# Side-chain changes in a minibinder against O-acetyl-ADP-ribose deacetylase

The target is O-acetyl-ADP-ribose deacetylase (Regulator of RNase III).

Target sequence: MVDVTVTPEPVTELPDNTIFVFGSNKAGFHGGGAARYAHQHFGAEWGVGDGATGRCYAIDTMSGWEEMRAAVERFLAYAAEHPDLTFWVSRLGTGIAGYPVTEVASLFTHHGDNVVLPASFQTH

Starting binder sequence: MSKKLIKKVLKAMRNNDEEKIISLFEGMSRKELMEMKKWAKREVKKNPDDEYLQAMLDFSMQYLAEQ

Here is the predicted structure of the unmutated complex.
Amino acid sequence: MVDVTVTPEPVTELPDNTIFVFGSNKAGFHGGGAARYAHQHFGAEWGVGDGATGRCYAIDTMSGWEEMRAAVERFLAYAAEHPDLTFWVSRLGTGIAGYPVTEVASLFTHHGDNVVLPASFQTH
Amino acid sequence: MSKKLIKKVLKAMRNNDEEKIISLFEGMSRKELMEMKKWAKREVKKNPDDEYLQAMLDFSMQYLAEQ
């Protein structure tokens, strides 16, 4: 049984009613990393860099901090409107985008019960 | 850095041609990826709102990390 208290690292399959939340560039060109996996396996659509897409939710992490903060705020509002779904947040923003884990984690401090964070985001 | 390669990538991105974008990056050597990353990083600073330059930087970094 998958432990639903933290997002697995890596995510290779999604349980029913579960959405993979991943970091994208603005254009939604999902050519590498978590974005490529989401595109290949979870139905994330090429060209969608923000919002719900397939069994995923894309968050633009490449357009600067203020844009990323706004994108996370949109995500959290979306998740609150879909209590029947569970959202598995990846370590978005801490790879190629290069933000410190503590800064990214702070964006998720206030989230609903249906948002699951990776272990590194929960200890800060 | 070959100006022709840069132009091909940008054209494929403007055309939203997924297969061509992937094919171009998969065909780049490590040296070409490093040069593309360096070029794209400079261009993103000049044009921070350009989604295609941002994508070029993203791809270059991702493909280098996977080697």

All structures and binding outcomes described here are computed predictions, and none has been measured.

Step 1. The binder is changed from M to G at position 13, in helix 1, where methionine rests against target F29. Predicted binding is greatly reduced. The variant has no reliable placement on the target. Glycine probably both uncovers the aromatic ring and loosens the helix. M13 stays.

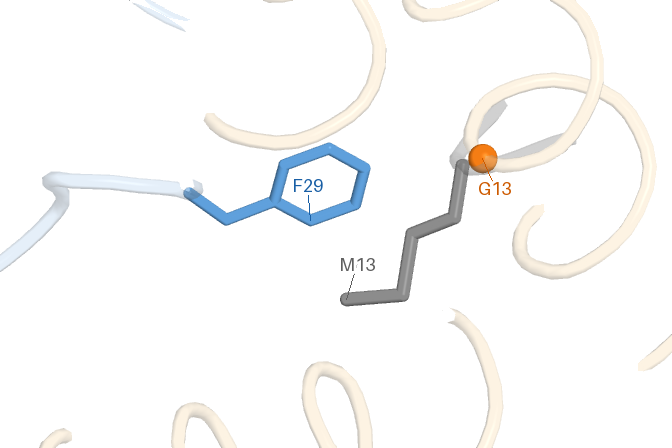
M to G at binder position 13 beside target F29, with the old side chain in gray, the new residue in orange and the target in blue. Here and below, any dashes link polar atoms that lie close in one sampled model; the description keeps to bonds found in a majority of the models.

Step 2. D becomes Q at position 58, in helix 4, where aspartate touches and hydrogen-bonds to target N25. Predicted binding is essentially unchanged, and the change is not kept. Glutamine retains the N25 contacts and reaches target M62 and I96. Elsewhere, binder I22 meets target G31 while binder F59 leaves target W46, so gains and losses may cancel.

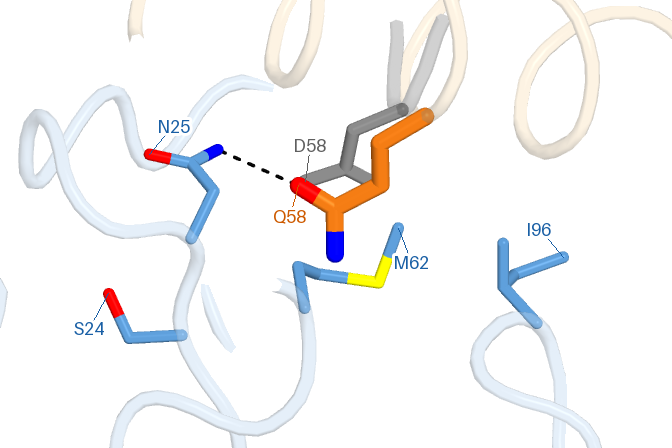
D to Q at position 58, with target S24, N25, M62 and I96.

Step 3. The change is F to I at position 59, in helix 4, where the ring lies against target F29, G31 and W46. The variant is a better predicted binder and becomes the working design. Isoleucine touches only G31. Binder E66 gains a hydrogen bond to the backbone of target G33, while binder Q54 loses its contacts with target K26 and M62. A smaller side chain may seat the helix more comfortably on this glycine-rich loop, though the contacts alone do not explain the gain.

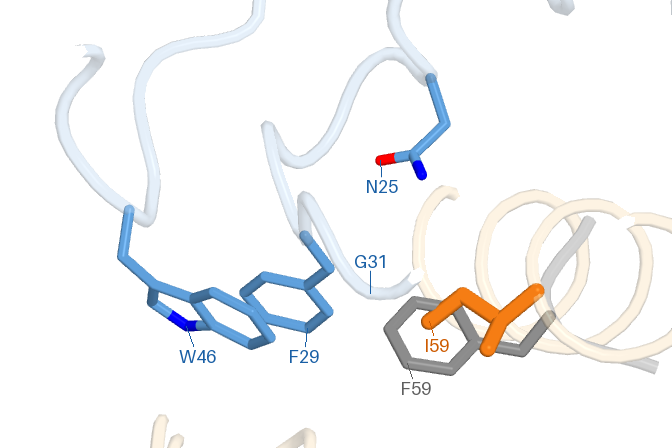
F to I at position 59, with target N25, F29, G31 and W46.

Step 4. In helix 2, I is changed to L at position 22, which contacts target G31, R36 and W46. Predicted binding is improved, and L22 is carried forward. Leucine keeps G31 and W46 but not R36, and binder Q54 recovers its contacts with target K26 and M62. Since the two side chains are equal in size, the benefit likely comes from shape or from leucine's greater preference for helices.

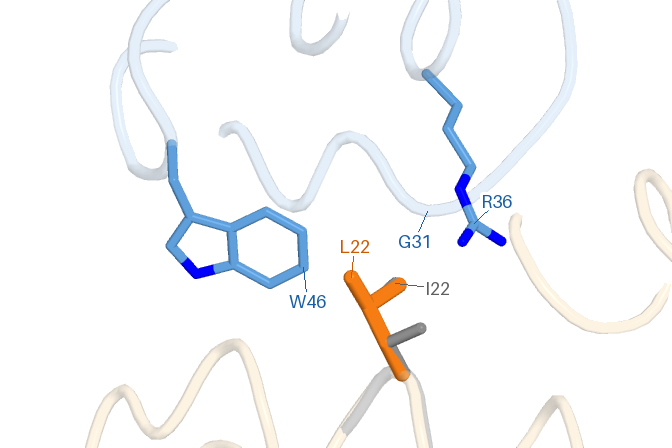
I to L at position 22, with target G31, R36 and W46.

Step 5. Helix 4 receives E to F at position 51, Q to Y at position 54 and Q to Y at position 62. E51 touches target K26 and A27, and Q62 touches target G32 and I96. Q54 lies against target M62 and hydrogen-bonds to S63 and the K26 and M62 backbones. The result is a much poorer predicted binder and is set aside. F51 keeps the same partners and Y62 adds target G33, but Y54 only grazes M62. Binder L22 loses target G31, and binder E66 loses its bond to G33. The rings may be too bulky for these loops, although no single change can be blamed.

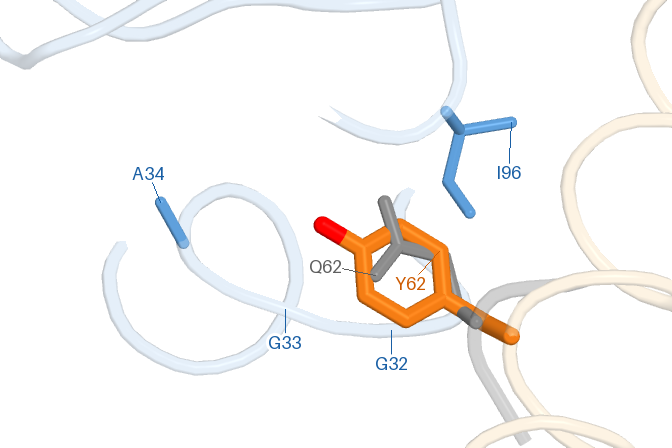
Q to Y at position 62, with target G32, G33, A34 and I96.

Step 6. This step combines Q to E at position 54, I to M at position 59 and Q to W at position 62. On the target, Q54 engages K26, M62 and S63, I59 touches G31, and Q62 touches G32 and I96. Predicted binding is reduced, so the working design stands. E54 loses the bond to the M62 backbone and sits near target D60. M59 keeps G31, W62 adds target G33, and binder L22 loses G31. Repulsion between E54 and D60 may contribute, but its effect is not isolated.

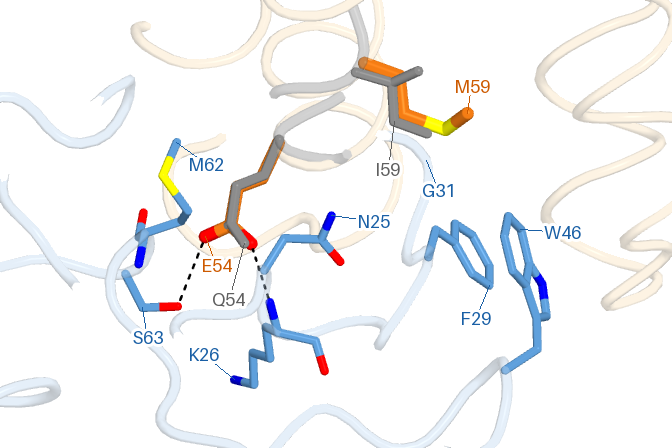
Q to E at position 54 and I to M at position 59, with target residues including K26, G31, M62 and S63.

Step 7. E is changed to K at position 18, in helix 2, where glutamate hydrogen-bonds to target H39 and lies against H39 and W46. This gives a poorer predicted binder, which is not kept. Lysine makes the same contacts, but binder Q54 loses its bonds to the backbones of target K26 and M62. Nothing local explains the result, and a small shift of the whole binder is possible.

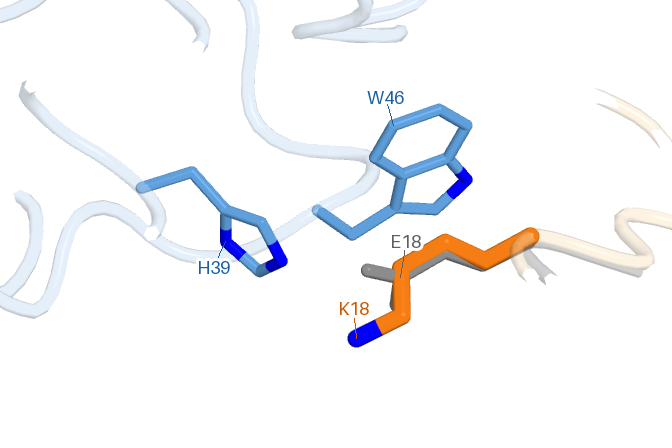
E to K at position 18, with target H39 and W46.

Step 8. Q becomes D at position 62, where glutamine touches target G32 and I96. Predicted binding is reduced, and Q62 stays. Aspartate keeps G32 but loses I96, while binder Y63 gains a hydrogen bond to the backbone of target G31. A short, charged side chain probably suits this site beside a hydrophobic residue less well than a longer, neutral one.

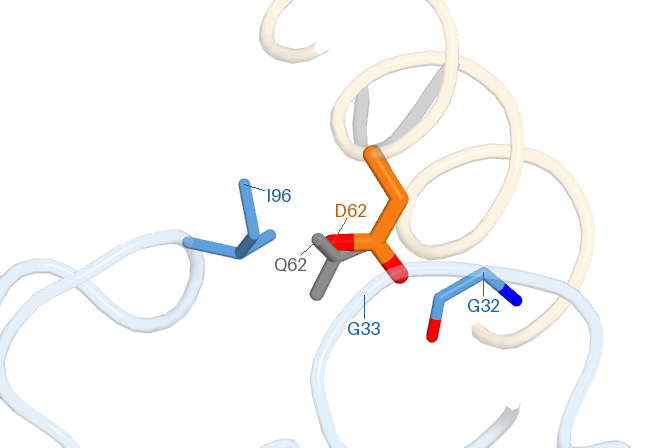
Q to D at position 62, with target G32, G33 and I96.

Step 9. The changes are E to K at position 18, Q to L at position 54 and D to Q at position 58. On the target, E18 contacts H39 and W46, Q54 bonds to K26, M62 and S63, and D58 bonds to N25. Predicted binding is improved, and all three enter the working design. K18 keeps the same partners, and L54 trades hydrogen bonds for nonpolar contact with M62 and S63. Q58 bonds to target N25 and the S24 backbone while lying against M62 and I96. Binder L57 now meets target M62, binder L22 meets target R36, and binder Q62 bonds to the target G32 backbone. Better hydrophobic cover of M62 is a plausible cause. Individually, K18 was unfavorable and Q58 was neutral in the starting design, but the gain could belong either to L54 or to the combination.

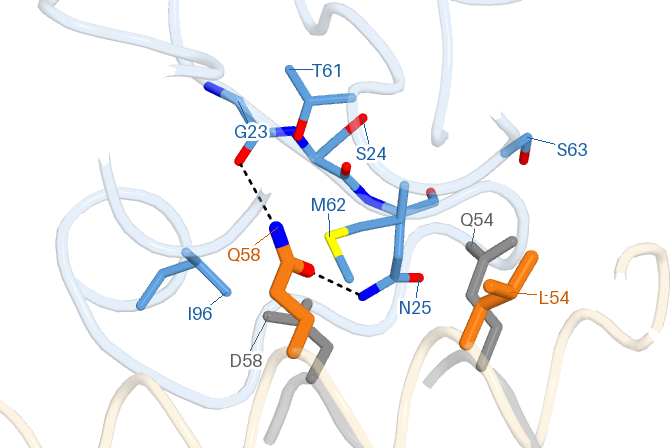
D to Q at position 58 and Q to L at position 54, with target residues including S24, N25, M62, S63 and I96.

Step 10. M to Y at position 13 is tried with L to V at position 54 and M to F at position 61. M13 touches target F29, L54 touches target M62 and S63, and M61, in helix 4, touches target I96. Predicted binding is sharply reduced, and none is kept. Y13 still meets F29 and F61 adds target G95, but V54 loses S63. Binder L57 moves from M62 to I96, binder Q62 loses I96, and binder L22 loses target W46. The altered shapes together appear to disturb packing across the interface.

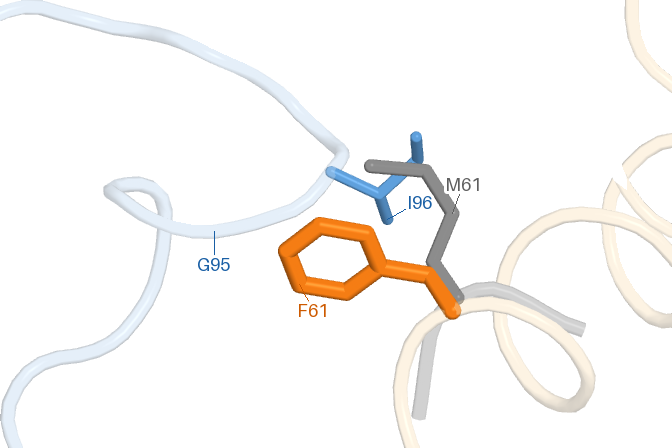
M to F at position 61, with target G95 and I96.

Step 11. Q to D at position 62 is repeated, now that glutamine bonds to the target G32 backbone and touches G32, G33 and I96. The variant is again a poorer predicted binder and is dropped. Aspartate keeps those neighbors without the hydrogen bond. Binder Q58 gains a bond to the target N25 backbone, and binder L22 loses target R36. The lost bond and the cost of partly burying a charge may both matter.

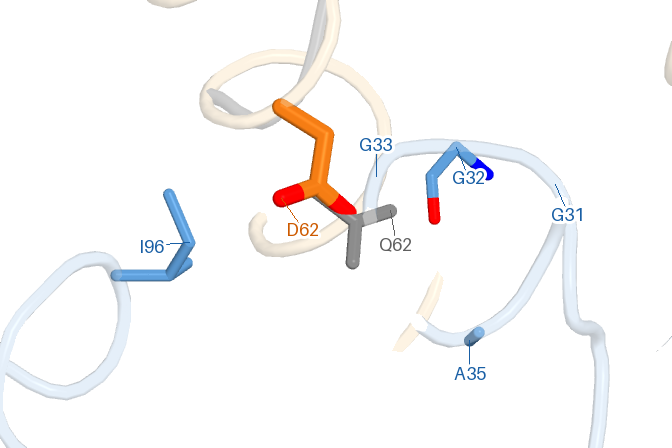
Q to D at position 62, with target G31, G32, G33, A35 and I96.

Step 12. I is changed to V at position 59, which in the working design touches target F29 and G31. Predicted binding is reduced, so I59 remains. Valine reaches only G31, although binder A55 and Q58 make new contacts with target N25. Taken with step 3, this suggests a size optimum, with phenylalanine too large and valine too small.

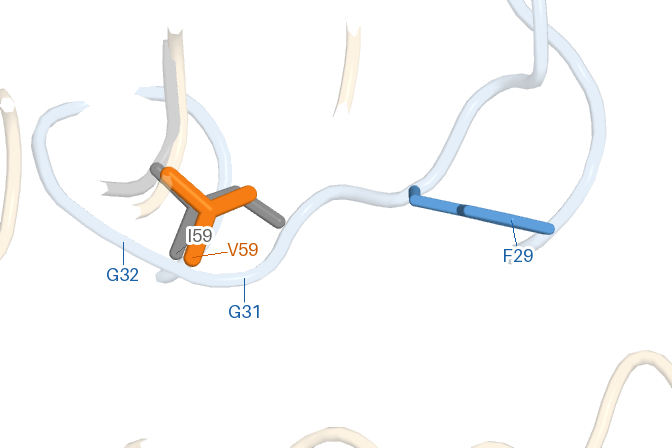
I to V at position 59, with target F29, G31 and G32.

Step 13. Q becomes R at position 62, replacing the side chain that bonds to target G32 and touches G33 and I96. The variant is a far poorer predicted binder and is discarded. No dependable bound arrangement emerges, so its contacts are unknown. Arginine may be too long for the site, or may be repelled by nearby target R36.

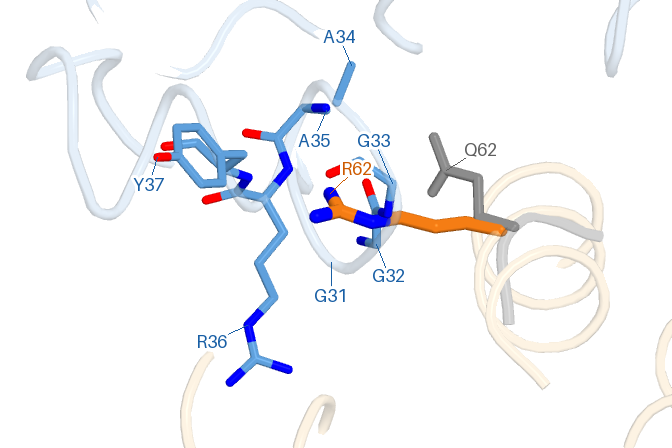
Q to R at position 62, overlaid on the working design's pose, with target residues G31 through Y37.

Step 14. Near the end of helix 4, E is changed to P at position 66, where glutamate hydrogen-bonds to the target G33 backbone. Predicted binding is about the same, and E66 is retained. Proline makes no lasting contact with the target. The bond probably contributes little, and a proline so near the terminus has little helix to disrupt.

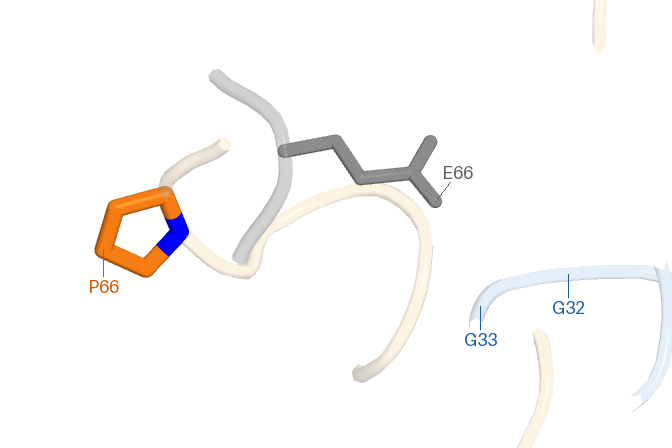
E to P at position 66, with target G32 and G33.

Step 15. This step makes I to L at position 21 and E to Q at position 26, both in helix 2, and Y to A at position 63, in helix 4. I21 lies against target F29 and W46, and E26 forms a salt bridge with target R36. Y63 touches target G32 and bonds to R36 and the G31 backbone. Predicted binding is greatly reduced, leaving the working design as it is. L21 keeps both aromatic partners, but Q26 and A63 no longer engage the target consistently. Binder E66 pairs with R36 instead, and binder A55 meets target N25. Losing the tyrosine's contacts is a plausible cause, but the changes are not separated.

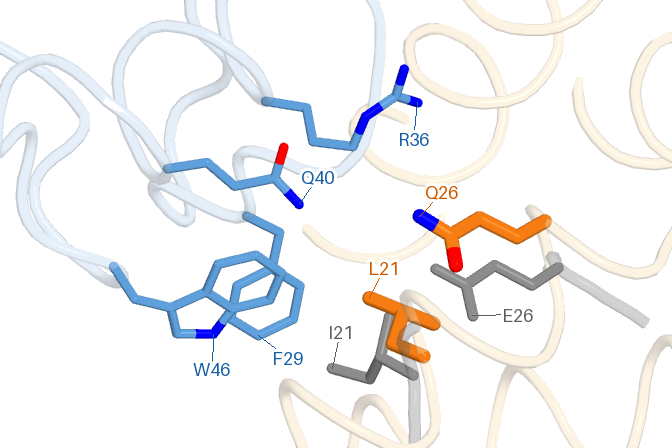
I to L at position 21 and E to Q at position 26, with target F29, R36, Q40 and W46.

Step 16. The change is Q to L at position 62, where glutamine sits against target G32, G33 and I96 and bonds to the G32 backbone. The result is a poorer predicted binder, and Q62 stays. Leucine has the same neighbors but cannot form that bond. Binder Y63 loses its packing against G32, while binder Q58 adds packing against target N25. Because leucine is uncharged, this suggests that the amide itself is useful here.

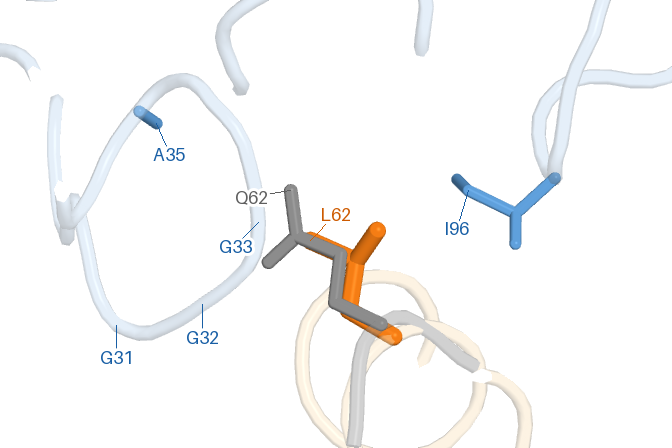
Q to L at position 62, with target G31, G32, G33, A35 and I96.

Step 17. E becomes Y at position 26, the salt-bridge partner of target R36. Predicted binding is effectively unchanged, and the working design keeps E26. Tyrosine finds no stable contact with the target. The salt bridge therefore seems dispensable, which points toward position 63 or 21, or the combination, as the source of the loss in step 15.

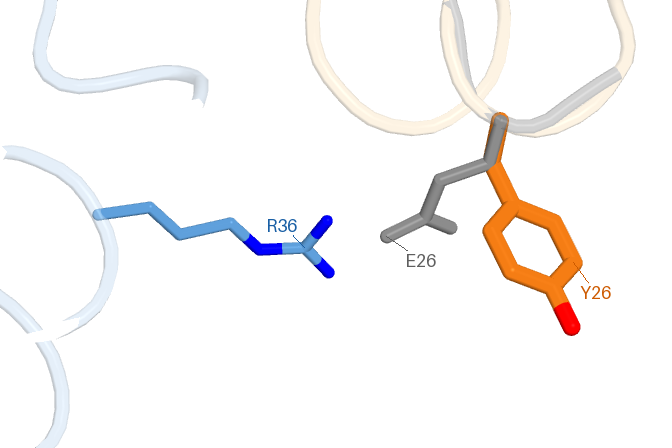
E to Y at position 26, with target R36.

Step 18. Q is changed to R at position 58, where glutamine bonds to target N25 and the S24 backbone and touches M62 and I96. Predicted binding is severely reduced, and Q58 is kept. The variant cannot be placed on the target with confidence. A site that accepts aspartate or glutamine probably cannot accommodate arginine's length or positive charge.

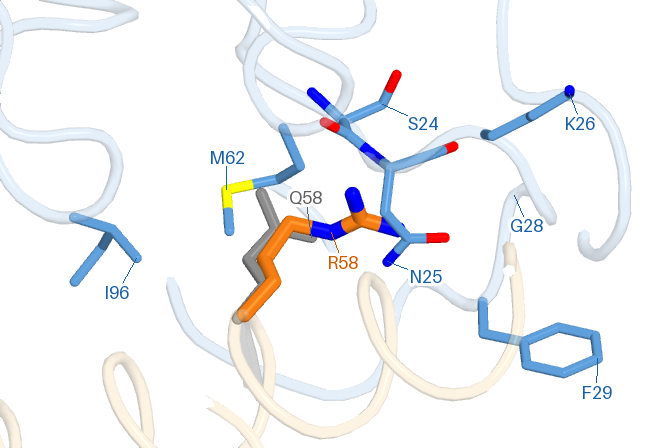
Q to R at position 58, overlaid on the working design's pose, with target residues including S24, N25, M62 and I96.

The best design overall is the one from step 9, a far better predicted binder than the start, with a confidently modelled interface. It carries E to K at position 18, I to L at position 22, Q to L at position 54, D to Q at position 58 and F to I at position 59.

Final binder sequence: MSKKLIKKVLKAMRNNDKEKILSLFEGMSRKELMEMKKWAKREVKKNPDDEYLLAMLQISMQYLAEQ

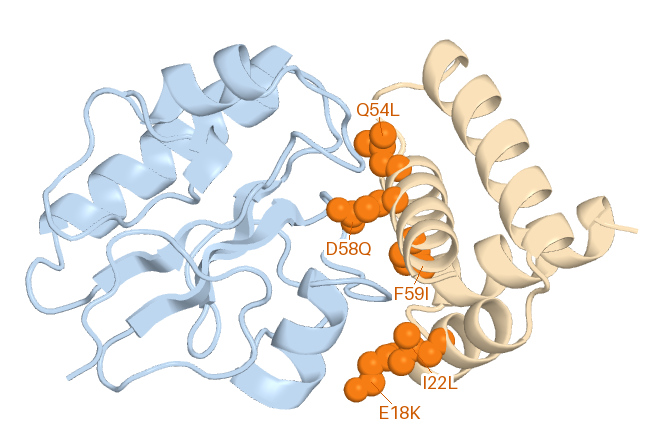
The whole final complex, with the target in pale blue, the binder in pale orange and the side chains that differ from the start as orange spheres.

The predictions favor medium-sized hydrophobic side chains over target F29, G31 and W46, supplied by binder M13, I21, L22 and I59. Shape matters here: leucine is preferred to isoleucine at position 22, and isoleucine to both phenylalanine and valine at position 59. Binder L54, L57 and M61 cover a second patch at target M62 and I96, although L54, like K18 and Q58, is favored only as part of a combination.

Against the target's loop backbones, the predictions favor neutral side chains that both pack and hydrogen-bond: binder Q58 at target S24 and N25, binder Q62 at target G32, and probably binder Y63 at target G31 and R36. Position 62 is demanding, with glutamine preferred to aspartate, leucine and arginine, whereas binder E26 and E66 can each lose their contacts at little predicted cost. The predictions disfavor glycine at position 13, arginine at position 58 or 62, lysine at position 18 without its accompanying changes, and the tested combinations that bring new aromatic rings into the interface.